# Shaping a minibinder against a head-tail adaptor protein

The binder covered a surface of the head-tail adaptor protein from Hyphomicrobiales where leucines, isoleucines and phenylalanines on helices met neighboring strands and loops, with charged residues around the edges. Two helices of the 69-residue minibinder lay against this patch.

Target sequence: MAGLLDTDDIQQLFGDIFSDIYGDGQLITVTMVRGPGGVQIPQESSVPCKVQVDRADESMRQSAGYTDTDVKLIILQSGLSDKEPDSDSIVVAQGRRWKVSGVRSDPARAAWIMRGIRQASE

Starting binder: SLSEEEIRERLFLEKLEILKDKASERIKKKGNVDKEEVYKILIGLLESIGPDSEVIKENIKKMAKFLLN

A model of the two together, with the target as the first chain:
């Protein structure tokens, strides 16, 4: 038997305990939809999230293309329902926009951890 | 007055103590829990998301040792 707290139990427990120390933000996912004339156009869909913006860690600082404006983004998985960040996603937090890169989950699937590449304000 | 980093660190430690207590309760209720697996998962999670400080790292280790015993 896995013999341990159910993964959903850990995810929910962590979200319940820690969510109020994370800031409010938005996770923007991008999908391609069919527009007039059959042209594919991007469509953004936004969902509220609990997010922490931290300084990039050593692994991120050693990544190709790293700049001093890159950050570590941590988003709680509880409360996101079926939404997942990917390399097309954008995170809005602290009045800034970050393009998502290098998404990984922790072993308990309680958080998404990713590199955020600062975007120009739009 | 405390810096934002010091405030976040203290809040994380408070939440860590709550996590320790609630995880201990759930381990006792389930009765058939692989404590080594819980330790490994919680360490990995908390080190991924916690403030990067030695105080936090030490308290994560203490919590995990408590849950193993």
């Amino acid at each position: 038997m896995a013999g341990l707290l159910d993964t959903d139990d850990i995810q929910q427990l962590f979200g319940d305990i820690f969510s109020d120390i994370y800031g409010d933000g938005q996770l923007i996912t991008v999908t391609m939809v069919r527009g007039p004339g059959g042209v594919q156009i991007p469509q953004e869909s936004s969902v509220p999230c609990k997010v922490q913006v931290d300084r990039a860690d050593e692994s991120m600082r050693q990544s190709a293309g790293y700049t001093d404006t890159d950050v570590k983004l941590i988003i709680l998985q509880s409360g996101l329902s079926d939404k997942e960040p990917d390399s097309d996603s954008i995170v809005v937090a602290q009045g800034r926009r970050w393009k998502v890169s290098g998404v990984r989950s922790d072993p308990a699937r309680a958080a998404w951890i990713m590199r955020g590449i600062r975007q120009a304000s739009e | 007055s405390l810096s934002e980093e010091e405030i976040r660190e203290r809040l994380f430690l408070e939440k860590l103590e709550i996590l320790k207590d609630k995880a201990s309760e759930r381990i006792k209720k389930k009765g058939n829990v692989d404590k080594e697996e819980v330790y490994k998962i919680l360490i990995g999670l908390l080190e991924s998301i916690g403030p990067d400080s030695e105080v936090i790292k030490e308290n994560i280790k203490k919590m995990a040792k408590f849950l193993l015993n």

All structures and outcomes here were computed, and none was tested by experiment. Each candidate was built on the working design, the best so far, and compared with it. Residues belong to the binder unless marked as the target's.

## L16I/A23S

In helix 1, L16 grazed target F18 and A23 grazed target L13. The candidate ranked about level with the starting design, which was kept. I16 and S23 made the same glancing contacts, suggesting that these peripheral positions tolerated modest changes.

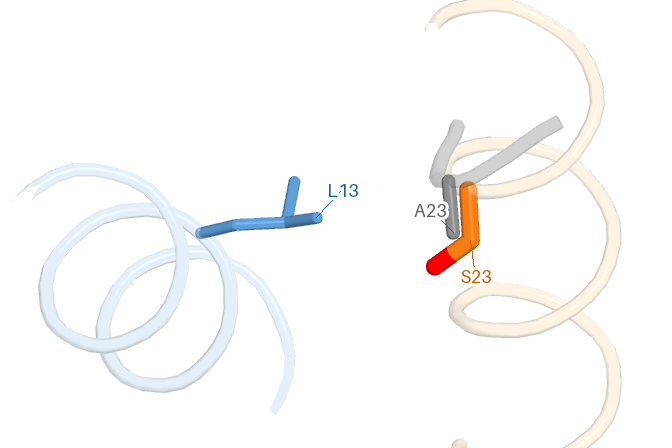
A23S beside target L13, with the old side chain gray, the new one orange and target residues blue. Dashes in these pictures mark polar contacts in a single prediction; the discussion ignores those that don't recur across predictions.

## E37K/V55P

E37 in helix 2 rested against target L4, while V55 in helix 3 had no stable contact. The calculation had no real preference, and neither replacement was retained. Neither new residue held onto the target, although R8 gained a hydrogen bond to the backbone of target V53.

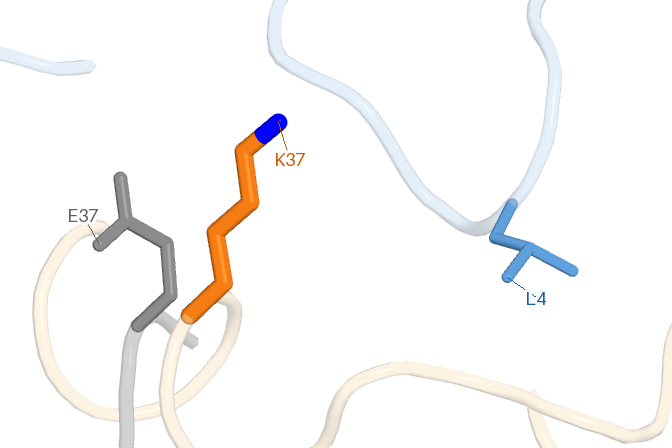
E37K with target L4.

## L11I

L11 packed against target I21. The ranking was essentially unchanged, so leucine stayed. Isoleucine, equally hydrophobic, preserved that contact, while R8, R26 and K30 lost some of theirs at no evident cost.

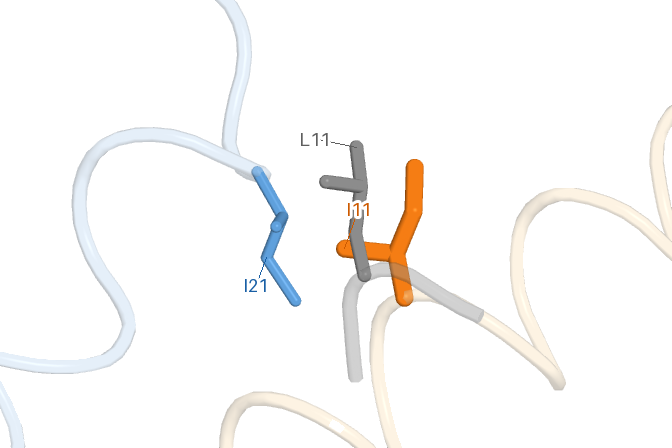
L11I with target I21.

## F12E/L46Y

F12 lay against target F18, and L46 brushed target F14 and F18. The pair was strongly disfavored and discarded, and no reliable pose emerged. A carboxylate would be a poor partner for an aromatic ring, but the bulkier Y46 could also have been responsible.

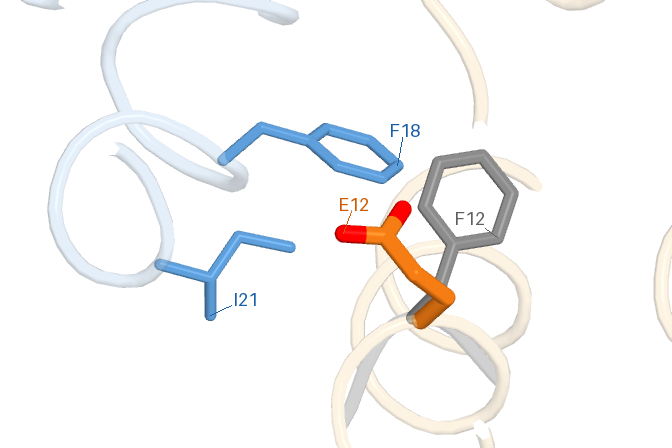
F12E laid onto the earlier design's pose, with target F18 and I21.

## I18V

I18 packed against target I17. This candidate ranked about the same and was not adopted. Valine still reached target I17, so isoleucine's extra carbon apparently mattered little.

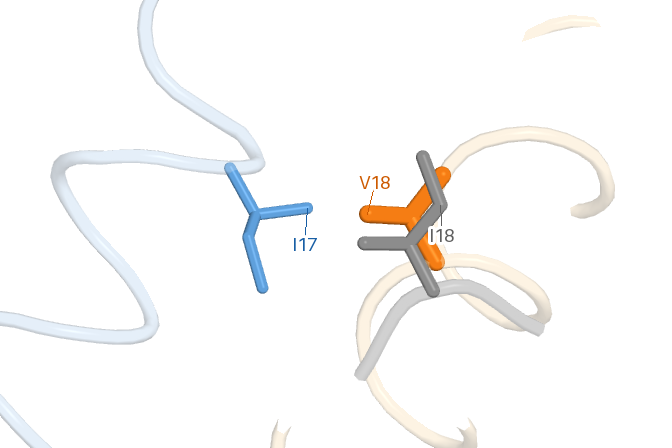
I18V with target I17.

## L45Q

L45, in helix 2, nestled among target F14, D106 and A110. The candidate was predicted to bind far more weakly and was dropped. It could not be placed with confidence, probably because a polar amide would lose water in this largely nonpolar recess without finding adequate hydrogen bonds.

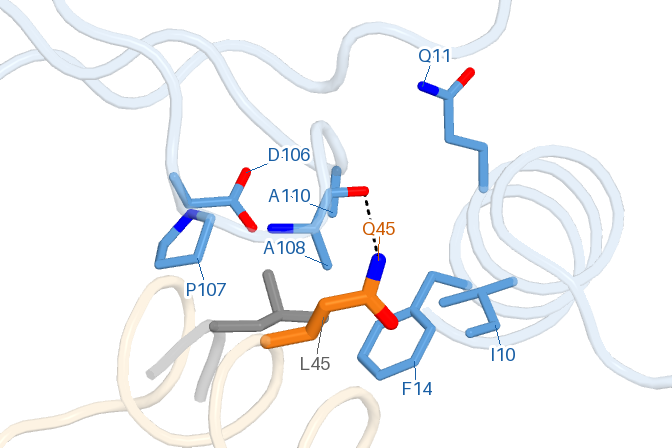
L45Q with nearby target residues including F14, D106 and A110.

## K35E

K35, in helix 2, made no lasting contact with the target. The calculation favored the replacement, and it entered the working design. E35 made no lasting contact either, so the interface contacts did not explain the gain. An altered charge balance within the binder was one possibility.

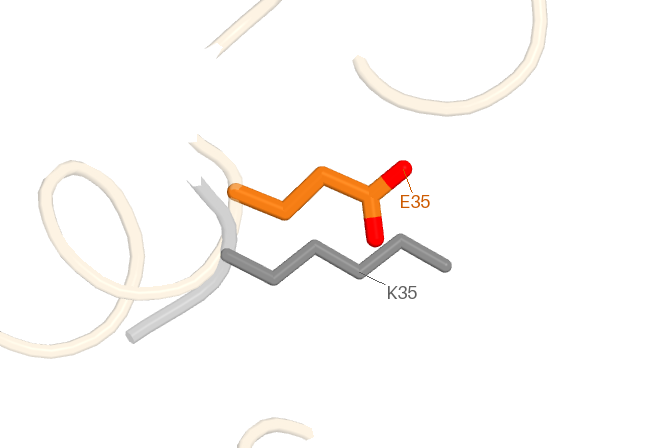
K35E, with no target residue close enough to be drawn.

## K22Q

K22 lay across target L13 and I17. The ranking hardly moved, and lysine remained. Q22 touched only target L13, while L45 picked up target A108. The positive charge seemed dispensable beside these nonpolar partners.

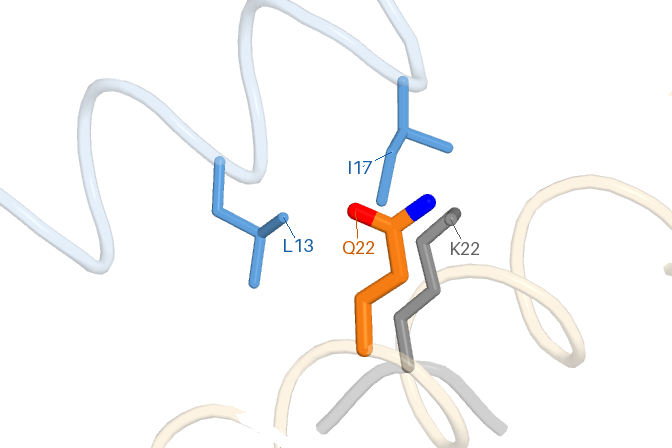
K22Q with target L13 and I17.

## F12N

The ring of F12 packed against target F18. With asparagine, the candidate ranked far lower and was set aside. Again no dependable pose was found, and this time position 12 had changed alone. Both polar replacements tried here fitted the inference that target F18 needed hydrophobic cover.

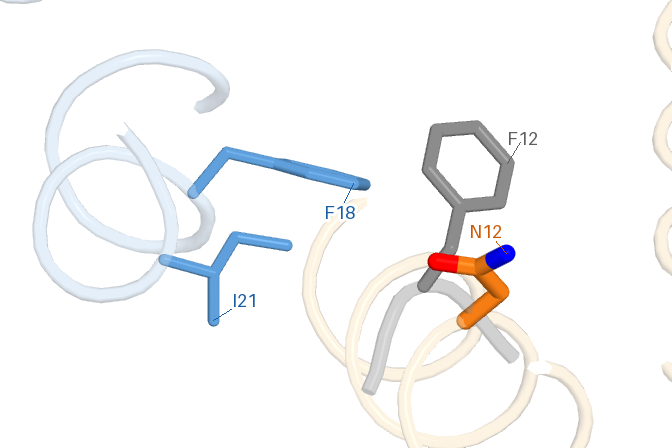
F12N laid onto the earlier design's pose, with target F18 and I21.

## S48V

S48, in helix 2, formed a backbone hydrogen bond with target K72. The replacement was disfavored, and serine was kept. The binder shifted, V48 merely grazed target I74, and R8 lost its salt bridge to target D54. A branched side chain may have been hard to accommodate so close to the target's strands.

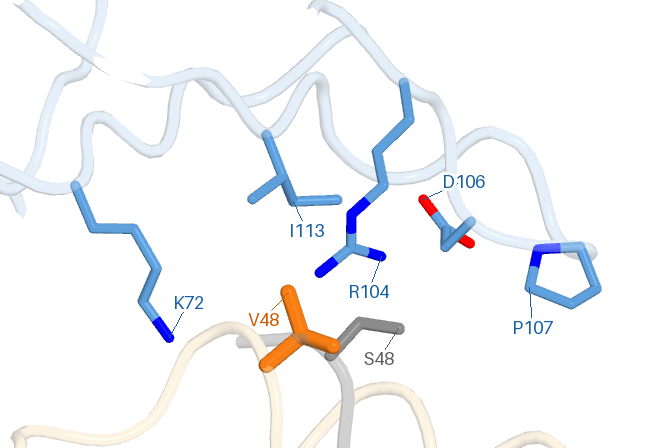
S48V with target residues including K72, D106 and I113.

## L19F/S48V

L19 touched target L13, F14, I17 and F18, and S48 had its backbone bond to target K72. This candidate was predicted to bind more weakly and went no further. F19 kept leucine's partners. In a shifted pose, V48 packed against target F14, I74, D106, A111 and I113 and made a backbone hydrogen bond with target Y22. E47 gained a salt bridge to target R104, but those from R8 to target D54 and K30 to target D9 broke. Local packing apparently could not repay the wider disruption.

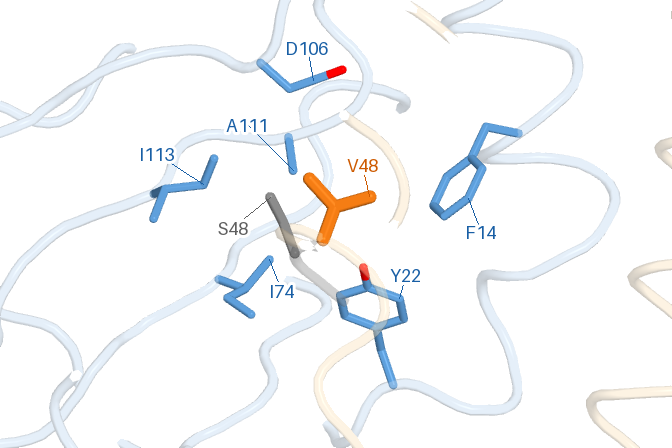
S48V, with the old binder laid onto the new pose, among target residues including F14, Y22 and I74.

## I43L

I43, in helix 2, had no persistent target contact. The candidate ranked lower, leaving the working design as it was. L43 reached target P107, but the binder moved, again gaining the E47 salt bridge and losing those of R8 and K30. The change in side-chain shape may have altered how the helices sat.

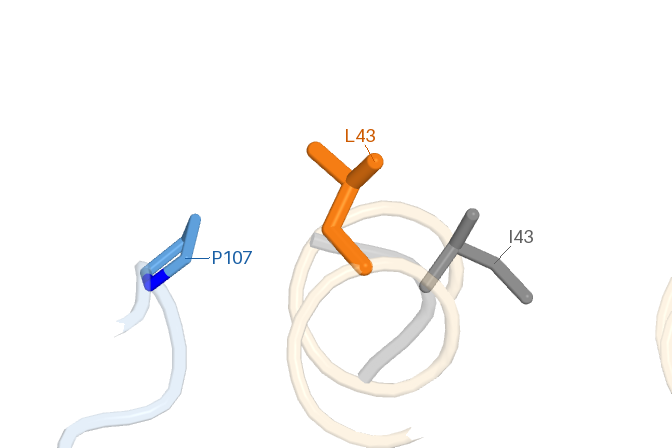
I43L with target P107.

## L11F/V38W

L11 packed against target I21, and V38 in helix 2 against target L5. The pair was predicted to bind more tightly, and both replacements joined E35 in the working design. F11 kept target I21, whereas W38 now lay against target I10. L45 gained contact with target A108 and S48 with target D106, while K22 and K30 each lost some packing. The larger rings plausibly covered more nonpolar surface, though neither could be credited separately.

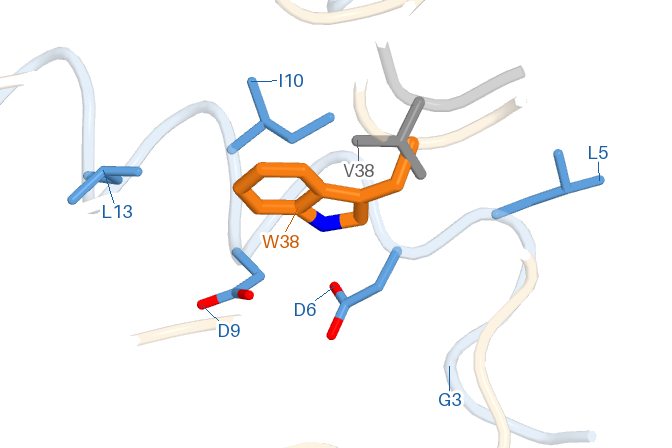
V38W with target residues including L5, D9 and I10.

## S48V

In the new working design, S48 packed against target D106. Valine was heavily disfavored and not retained. V48 made backbone hydrogen bonds with target Y22 and Q52, but I41 lost target P107 and A108, and I49 lost target I113. As before, valine seemed to disturb the seating of helix 2.

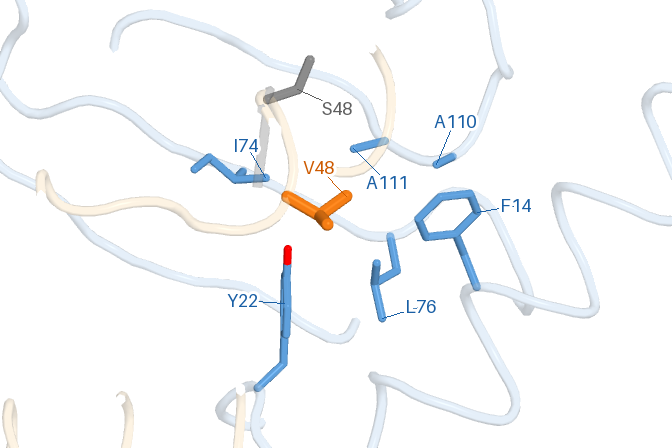
S48V, with the old binder laid onto the new pose, near target residues including F14, Y22 and I74.

## L19F/P51L

L19 contacted target L13, I17 and F18, while P51, in the loop after helix 2, had no steady partner. The candidate ranked much lower and was abandoned. F19 kept the same neighbors and L51 found none. K22 and K30 regained some packing, but the K30 salt bridge to target D9 disappeared, as did contacts from I41 to target I10 and I49 to target I113. Crowding by the ring or loosening of the loop could have been the cause.

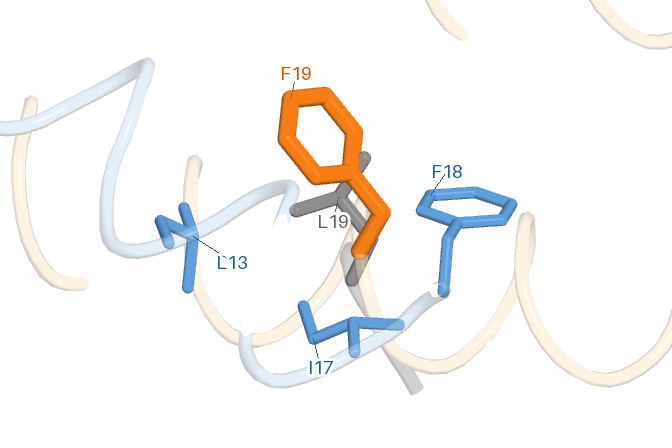
L19F with target L13, I17 and F18.

## L16M/I49T

L16 skimmed target F18, and I49 packed against target F14, I74 and I113. The calculation favored this pair, and both were carried forward. M16 still only skimmed target F18. T49 kept target F14 and I74 but not I113, while L45 lost target A108 and S48 lost target D106. These contacts offered no clear reason for the gain, and the two replacements were not tested apart.

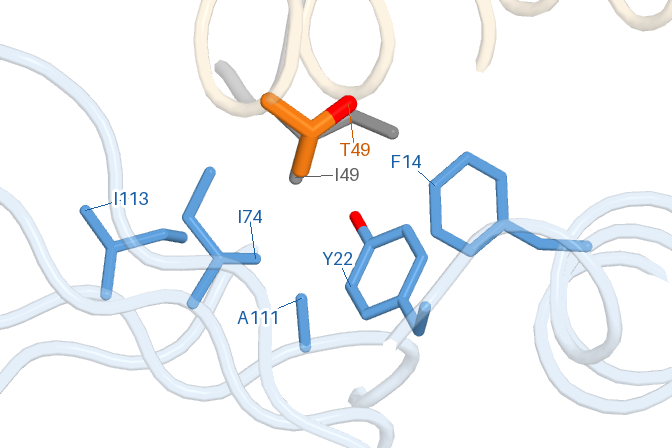
I49T with target residues including F14, I74 and I113.

## The final design

The best design carried L11F/L16M/K35E/V38W/I49T. It ranked far higher than the start, with a confidently predicted interface.

Final binder: SLSEEEIRERFFLEKMEILKDKASERIKKKGNVDEEEWYKILIGLLESTGPDSEVIKENIKKMAKFLLN

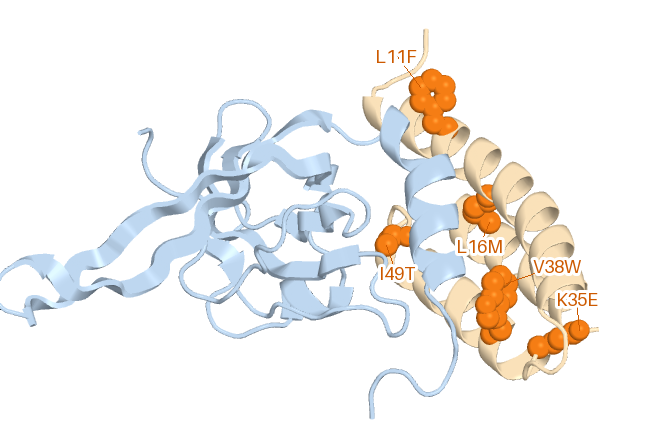
The final complex, with the target pale blue, the binder pale orange and side chains that differ from the start as orange spheres.

## What this target wants from a binder

The predictions favored a hydrophobic center, above all F12 against target F18 and L45 against target F14, D106 and A110. Around it, F11, I18 and L19 covered the nonpolar helical face containing target I17, F18 and I21, and I41 bridged target I10, P107 and A108. Aromatic rings at 11 and 38 were favored together, with W38 also hydrogen bonding to target D9 in the final model. Position 48 suited a small serine, while threonine at 49, favored alongside M16, still packed against target F14 and I74.

At the rim, the model paired opposite charges: R8 with target D54, K15 with target D20, K30 with target D6 and D9, and D52 with target R61. Away from the contacts, glutamate was preferred to lysine at 35.

The calculations argued against polar residues at 12 and 45, valine at 48, leucine at 43 and the L19F/P51L combination. Every candidate that gained local contacts while shifting the whole binder ranked lower, so the predictions favored preserving the seating of both helices.